Engineer: The target is a winged helix-turn-helix domain-containing protein from Halobacteria.
Target sequence: MSSTKDSPNTEDSGAYAEDSALTQLLGNGPKVSIIAAFLADPDPEFDYNVTEIADLAGVSRNTVYRHLDDLVDIGVIQKTRESGGSPRYKLNEDNAAAKRMAQLEWDLIDVLYEEE
Starting design, a 70-residue minibinder: SRIRKILQEWFAKAVPIRKAAKETSDPEEREKYKEELLKVADVFSKLLSGNPQALKQFELLLKKYLIKFQ

Structure prediction before any mutation:
Amino acid sequence: MSSTKDSPNTEDSGAYAEDSALTQLLGNGPKVSIIAAFLADPDPEFDYNVTEIADLAGVSRNTVYRHLDDLVDIGVIQKTRESGGSPRYKLNEDNAAAKRMAQLEWDLIDVLYEEE
Amino acid sequence: SRIRKILQEWFAKAVPIRKAAKETSDPEEREKYKEELLKVADVFSKLLSGNPQALKQFELLLKKYLIKFQ
């Protein structure tokens, strides 16, 4: 019997997405954290492999694999082509929902970090 | 807002550096880009030092940018 319940708790790490404006609003669910890993970054040409996404999102590699296909299927994340390497992913700047989430992150930064 | 403007100015300098580092195959040139990025980052971390929450977010952004130099 495999023991999936014994996975180490990764919530103690200082991951990029854990303190993002989006996760502060919506909580640290796995999909939200994965999306947040790609936000507040105006360079859409940079892509990440699964290990890098897991590190940025503060989740395990298995968690990334579990949810990434859904995010690609709806078009918010897109797979890029890499010769000879692991698959890489970036925010899909051609998707209207992805554009709106990127803008939302900046609007939340304005609200959460500024004093009036 | 002030924080958003500071972060946008950071990206105006940092994005070209990260892009140049991605495009070079020369490890010495990549190391020079990493050093340049860290110098720019020092300036912006000082601008944010009066806002601990924004500084923490900036340090995580810097960590994200450095991932490509490993």

Analyst: The interfaces here are generated by a model and the binding effects are predicted by scoring them; nothing is measured.

Engineer: With the starting design as the reference, what does the mutant Ile3Val + Phe11Ser + Lys22Ile + Leu60Asn do? The first three mutations are in helix 1, the last in helix 3.

Analyst: It is predicted to bind about as well as the reference, which stays. Val3 still packs against target Tyr113. Phe11 covers Ala40, Asp41, Pro42 and Trp106 of the target, while Ser11 reaches only Pro42. Ile22 keeps Phe46 but drops a hydrogen bond to the backbone of Glu45. Asn60 trades Leu60's packing on Tyr16 for a hydrogen bond to Asp19. New contacts elsewhere, including a salt bridge from the binder's Lys19 to Asp43, may offset the losses.

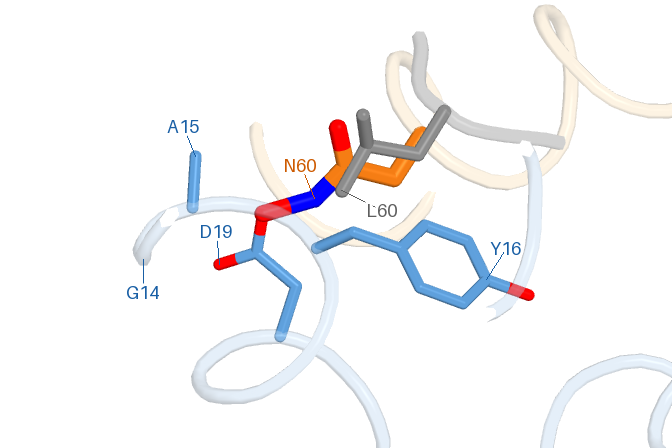
Leu60Asn beside target residues Gly14, Ala15, Tyr16 and Asp19, with the old side chain gray, the new one orange and the target's residues blue. Only one of the repeated predictions is pictured each time, with dashes for its possible hydrogen bonds; the description keeps to bonds found in a majority of the models.

Engineer: Leu7 is also in helix 1. How does Leu7Tyr fare?

Analyst: No real change is predicted, so the reference stands. Leu7 lies against target Trp106; Tyr7 does too, and adds Ile109. The extra contact comes with no predicted gain, perhaps because the greasy packing on Trp106 is already in place.

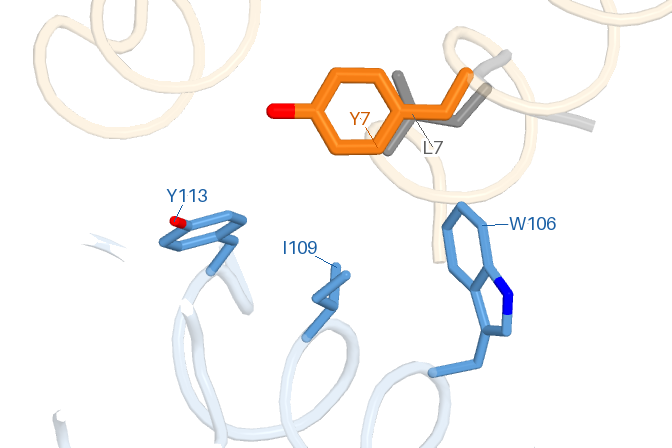
Leu7Tyr with target residues Trp106, Ile109 and Tyr113.

Engineer: Near the end of helix 3, what about Ile67Val?

Analyst: This mutant is on a par with the reference in predicted binding, and is not carried forward. Ile67 packs on Glu52 and Leu56 of the target. The shorter Val67 holds neither consistently, and the binder's Lys22 also loses its hydrogen bond to the backbone of Glu45. Losses like these might be expected to lower the predicted binding, so the contacts don't explain the result.

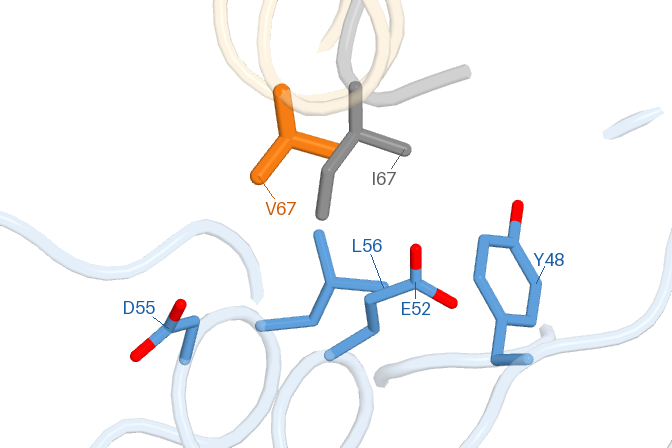
Ile67Val with target residues Tyr48, Glu52, Asp55 and Leu56.

Engineer: Back at position 7, what does Leu7Ala do?

Analyst: Again the prediction hardly moves, and the reference is kept. Even the small Ala7 still touches target Trp106. With Tyr, Leu and Ala all predicted to perform alike, side-chain size seems to matter little here.

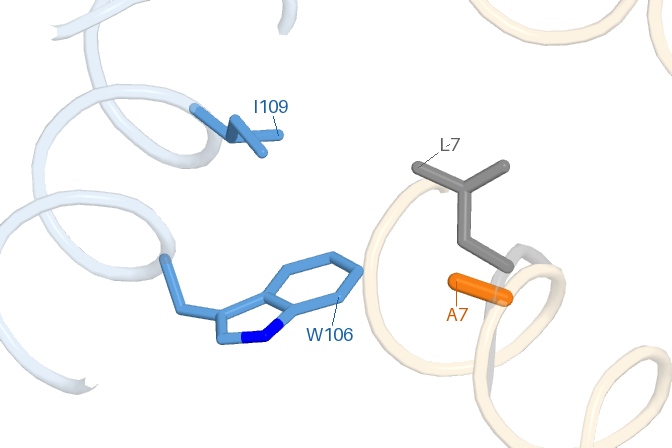
Leu7Ala with target residues Trp106 and Ile109.

Engineer: Next is Arg2His + Val15Tyr + Asn51Tyr + Gln57Ala: two mutations in helix 1, one in a loop and one in helix 3.

Analyst: That mutant is a poorer predicted binder, so the reference remains. His2 gains a hydrogen bond from its own backbone to target Glu114. Tyr15 keeps Asp43 but loses Pro42, and Tyr51 moves from a marginal contact with Tyr113 to packing on Glu116. Ala57 still packs on Tyr113. Elsewhere, the binder's Lys22 and Tyr65 lose hydrogen bonds to the backbone of Glu45 and to Asp41. Those lost polar contacts may contribute, but no single mutation can be blamed.

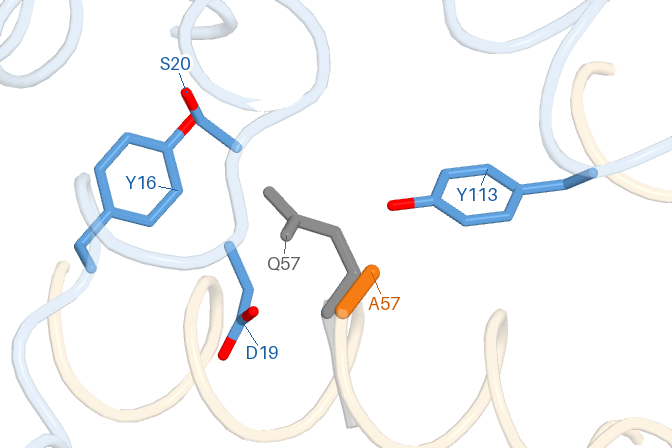
Gln57Ala with target residues Tyr16, Asp19, Ser20 and Tyr113.

Engineer: Arg4 is in helix 1. What happens with Arg4Lys?

Analyst: Predicted binding is essentially unchanged, and the reference stays. Arg4 packs on Trp106 and Asp110 of the target and forms salt bridges with Asp107 and Asp110. Lys4 keeps the packing, though the model no longer shows the salt bridges. Its retained positive charge probably still suits this acidic patch.

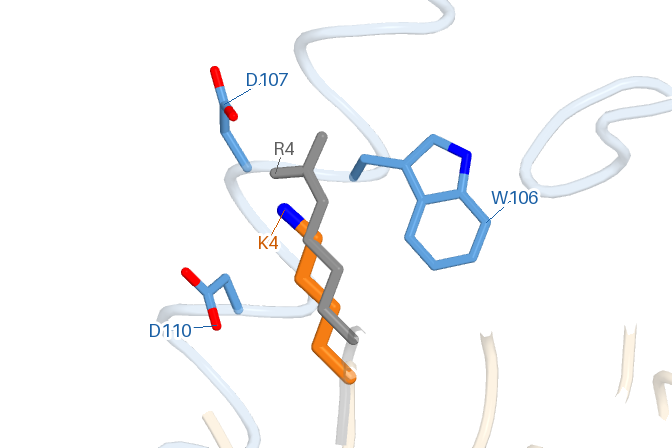
Arg4Lys with target residues Trp106, Asp107 and Asp110.

Engineer: And Leu60Phe, in helix 3?

Analyst: It is a better predicted binder and becomes the new reference, so Phe60 is carried forward. Leu60 packs only on target Tyr16, whereas Phe60 reaches Ala15, Tyr16, Ala17, Ala37 and Leu56. The larger aromatic side chain probably fills this mostly greasy pocket better. The gain comes despite the loss of several polar contacts elsewhere, including the binder's Lys56 salt bridge with Asp19.

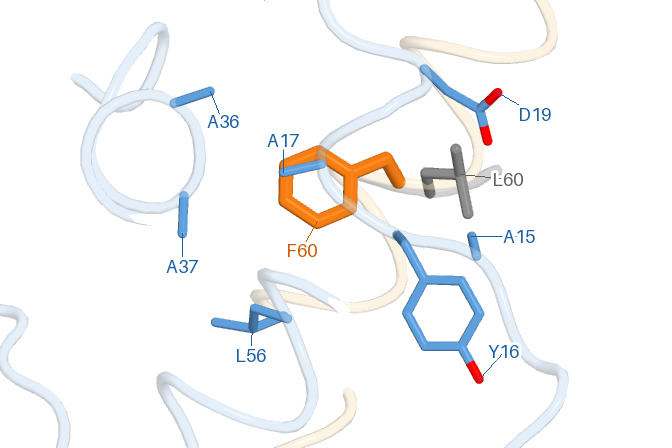
Leu60Phe with target residues Ala15, Tyr16, Ala17, Asp19, Ala36, Ala37 and Leu56.

Engineer: On that new reference, what about Arg4Glu + Arg18His in helix 1 with Ala54Gly + Phe60Gln in helix 3?

Analyst: This mutant is predicted to bind much worse, and the reference holds. The model finds no arrangement it trusts, so there are no new contacts to compare. In the reference, Arg4 and Arg18 pair with target acids, Ala54 packs on Tyr113, and Phe60 fills its pocket. Glu4 would place negative charge near Asp107 and Asp110, a likely source of repulsion, but the four effects can't be separated.

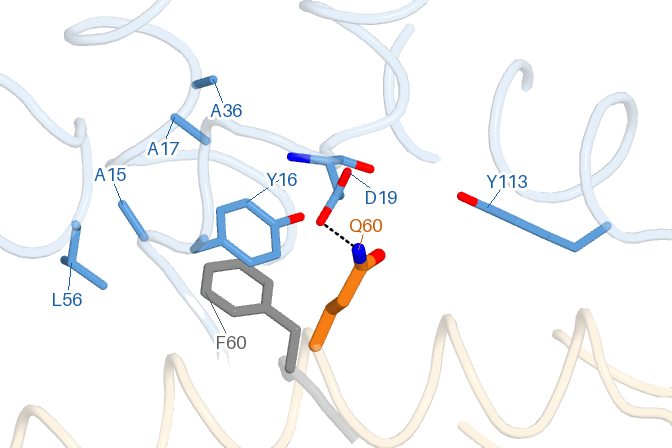
Phe60Gln with target residues Ala15, Tyr16, Ala17, Asp19, Ala36, Leu56 and Tyr113.

Engineer: Now Ile3Val alone, near the start of helix 1.

Analyst: It comes out level with the reference in predicted binding, and the reference is retained. Both side chains pack on target Tyr113. They are similar in size and equally greasy, which probably explains the small effect.

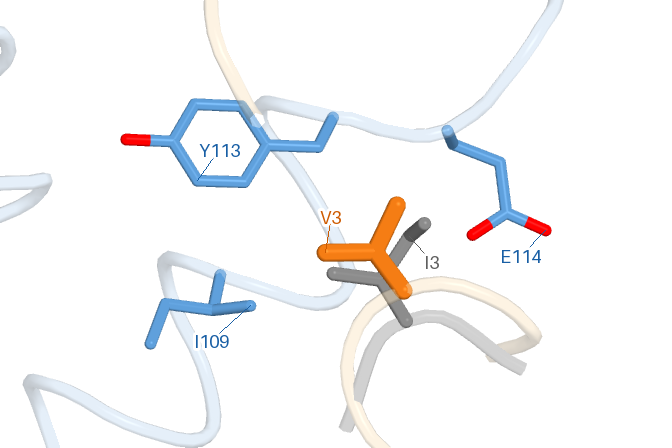
Ile3Val with target residues Ile109, Tyr113 and Glu114.

Engineer: What does Lys19Gln, in helix 1, do?

Analyst: The mutant is predicted to bind about equally well, so nothing is carried forward. Lys19 makes only marginal contact with target Asp43, and so does Gln19. Losing the positive charge probably costs little because the lysine isn't firmly engaged.

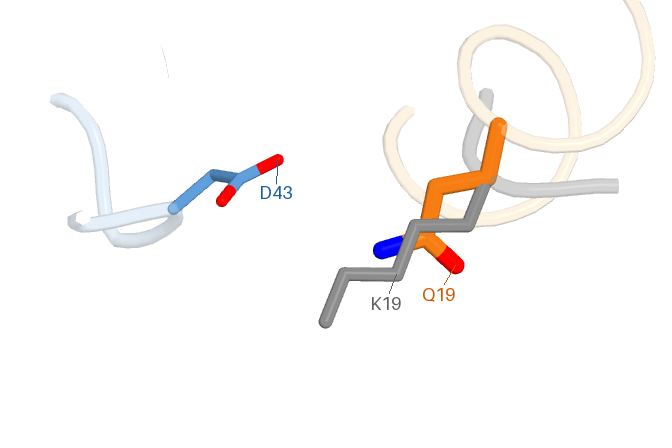
Lys19Gln with target residue Asp43.

Engineer: In helix 3, how does Gln53Met compare?

Analyst: Its predicted binding matches the reference, which stays in place. Gln53 and Met53 both pack on target Tyr113. That contact seems to accept either a polar or a greasy side chain of similar length.

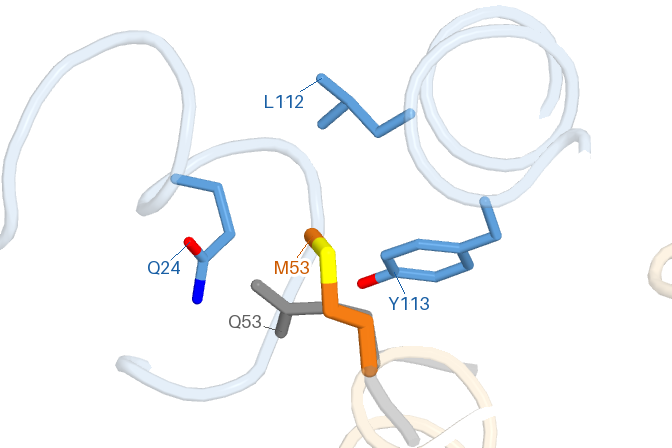
Gln53Met with target residues Gln24, Leu112 and Tyr113.

Engineer: Consider Arg4Pro + Phe11Leu in helix 1, Asn51His in the loop and Glu59Phe in helix 3.

Analyst: This is a far poorer predicted binder, and the reference is unchanged. Pro4 keeps Asp110 but loses Trp106 and both salt bridges. Leu11 holds only Trp106, giving up Ala40, Asp41 and Pro42. His51 loses Asn51's hydrogen bond to the backbone of target Tyr113, and Phe59 finds no lasting partner. Losing the positive charge at position 4 probably hurts beside those acids, though the mutations aren't tested separately.

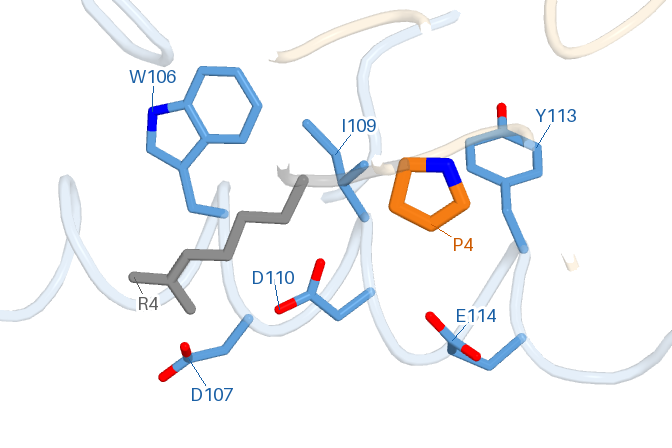
Arg4Pro with target residues Trp106, Asp107, Ile109, Asp110, Tyr113 and Glu114.

Engineer: How about Arg18Ser in helix 1 with Gln53His + Leu61Tyr + Lys64Tyr in helix 3?

Analyst: The mutant is predicted to bind worse, so the reference stays. Ser18 loses Arg18's salt bridges with target Asp41 and Asp43. His53 still packs on Tyr113, and Tyr61 keeps Ala40 while adding a hydrogen bond to Glu105. Tyr64 packs more widely, but gives up Lys64's salt bridge with Asp41 and hydrogen bonds to the backbone of Ala37 and Leu39. Removing two positive charges near acidic residues is a plausible cause, not an isolated one.

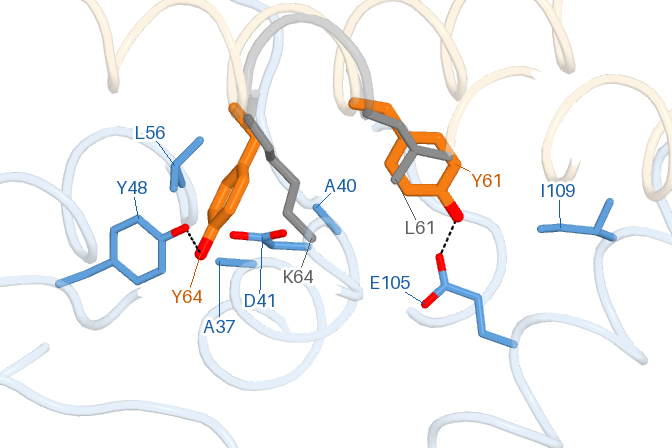
Lys64Tyr and Leu61Tyr with target residues Ala37, Ala40, Asp41, Tyr48, Leu56, Glu105 and Ile109.

Engineer: Position 60 again: what does Phe60Trp do?

Analyst: It is a poorer predicted binder, and Phe60 remains in the reference. Trp60 still packs on Ala15, Tyr16, Ala17 and Ala37 of the target, adds Ser20 and Ala36, and makes a hydrogen bond to the backbone of Tyr16. However, it loses Leu56, and the binder's Gln57 loses Ser20 and Ile109. The bulkier side chain may be too large to fit without disturbing its surroundings.

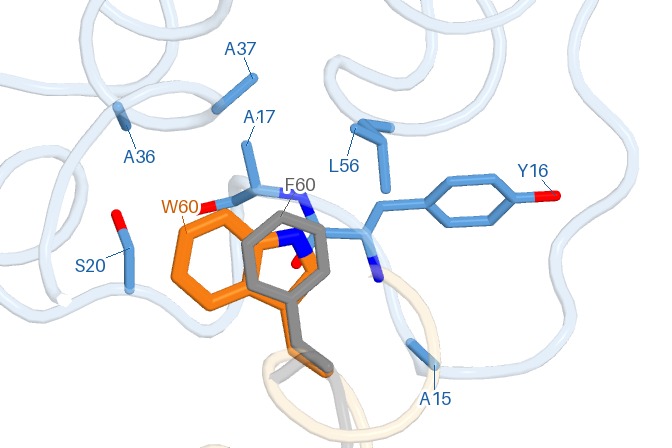
Phe60Trp with target residues Ala15, Tyr16, Ala17, Ser20, Ala36, Ala37 and Leu56.

Engineer: Staying in helix 3, what about Gln57Asp?

Analyst: This mutant is predicted to bind better, and Asp57 joins Phe60 in the new reference. Both Gln57 and Asp57 pack on target Ser20 and Tyr113 and hydrogen-bond to Tyr113 and to the backbone of Ala21. Asp57 loses Ile109 and the hydrogen bond to Glu105, and sits near that residue's like charge. The binder's Arg18 gains a hydrogen bond to Tyr48, but the contacts don't clearly account for the improvement.

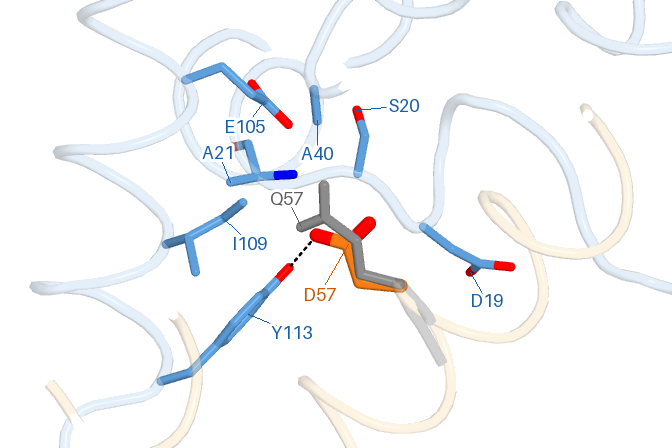
Gln57Asp with target residues Asp19, Ser20, Ala21, Ala40, Glu105, Ile109 and Tyr113.

Engineer: Against this reference, try Ile3Leu + Phe11Ile in helix 1 and Leu61Ile + Lys63Pro in helix 3.

Analyst: Predicted binding falls sharply, and the reference stays. The model again settles on no credible interface. In the reference, Ile3 packs on target Tyr113 and Glu115, Phe11 spans Ala40 to Pro42 and Trp106, and Leu61 makes only light contact. Lys63 forms a salt bridge with Asp55 and a hydrogen bond to its backbone. Pro63 can't replace that charge, which may contribute, but the cause remains unresolved among the four.

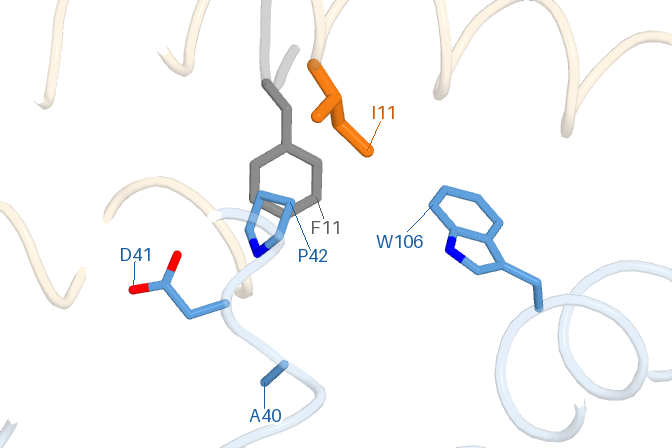
Phe11Ile with target residues Ala40, Asp41, Pro42 and Trp106.

Engineer: What about Lys19Gln + Lys22Arg in helix 1 with Lys56Gly + Lys68Val in helix 3?

Analyst: It is a better predicted binder, and all four mutations enter the new reference. Gln19 still only grazes target Asp43. Arg22 keeps Phe46 and gains a salt bridge with Asp47 plus a hydrogen bond to its backbone, despite the nearby positive charge of Arg88. Gly56 loses most of Lys56's contact with Asp19. Val68 keeps Phe46 but gives up Lys68's salt bridge with Glu52. Arg22's new pairing may help, but the benefit belongs to the set.

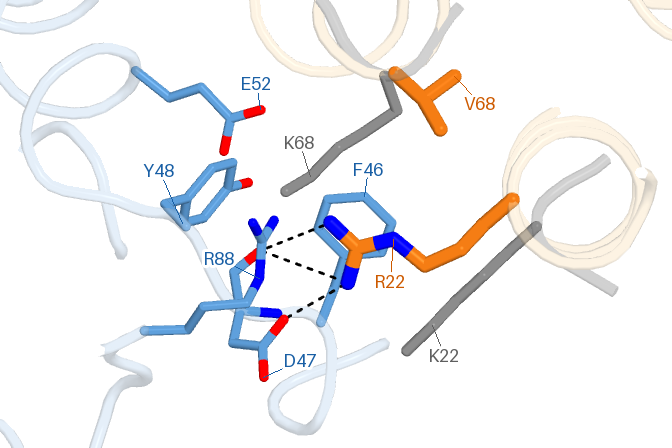
Lys68Val and Lys22Arg with target residues Phe46, Asp47, Tyr48, Glu52 and Arg88.

Engineer: With those mutations in place, what does Phe60Leu do?

Analyst: The mutant is predicted to bind far worse, so Phe60 stays. Phe60 packs on Ala15, Tyr16, Ala17, Ser20 and Leu56 of the target; Leu60 keeps only Tyr16 and adds Asp19. Contacts from the binder's Leu7, Phe11 and Asn51 are also lost. The smaller, non-aromatic side chain probably leaves the pocket underfilled.

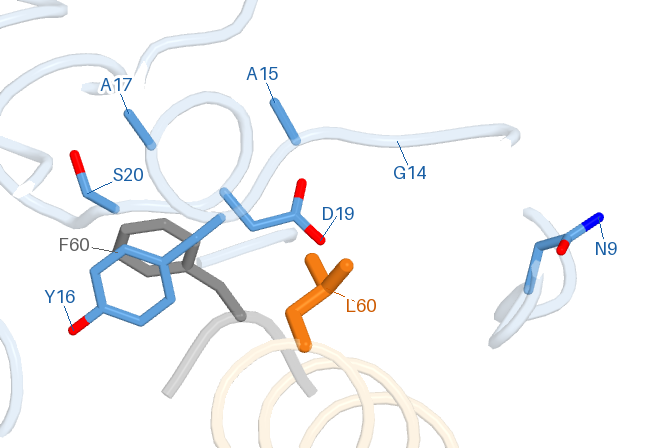
Phe60Leu with target residues Asn9, Gly14, Ala15, Tyr16, Ala17, Asp19 and Ser20.

Engineer: Which design is the overall best?

Analyst: It is the current reference, with Leu60Phe, Gln57Asp, Lys19Gln, Lys22Arg, Lys56Gly and Lys68Val together. It is a far better predicted binder than the starting design.
Final design: SRIRKILQEWFAKAVPIRQAARETSDPEEREKYKEELLKVADVFSKLLSGNPQALGDFEFLLKKYLIVFQ

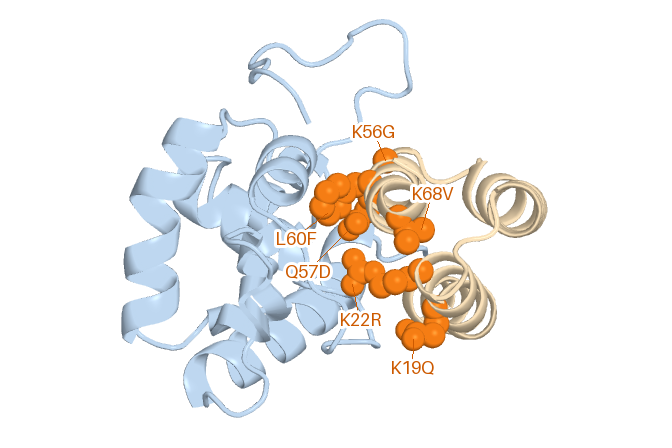
The whole final complex, with the target pale blue, the binder pale orange and the side chains that differ from the start shown as orange spheres.

Engineer: So what does this target want from a binder?

Analyst: The predictions most clearly favor phenylalanine at binder position 60, against target Ala15, Tyr16, Ala17 and Leu56. Tryptophan is predicted to be poorer there, and so is leucine, in both backgrounds. Asp57 is also favored over Gln57, for reasons the contacts leave open.

Along helix 1, the target's acids favor positive side chains. At position 4, arginine or lysine serves, while the mutants with glutamate or proline are predicted to do much worse, always alongside other mutations. Arg18 pairs with Asp41 and Asp43, and Arg22 with Asp47, but neither is tested alone. In helix 3, keeping Lys63 near Asp55 and Lys64 near Asp41 looks prudent on similarly mixed evidence.

Greasy contacts with Trp106 and Tyr113 matter too, but tolerate variation: position 7 accepts leucine, tyrosine or alanine, and position 3 accepts isoleucine or valine. Phe11 makes broad contact, yet its importance is uncertain, since one combination with serine there holds level in the predictions while others with leucine or isoleucine fall far behind. The predictions advise against underfilling or overfilling the pocket at position 60, and against placing negative charge beside Asp107 and Asp110.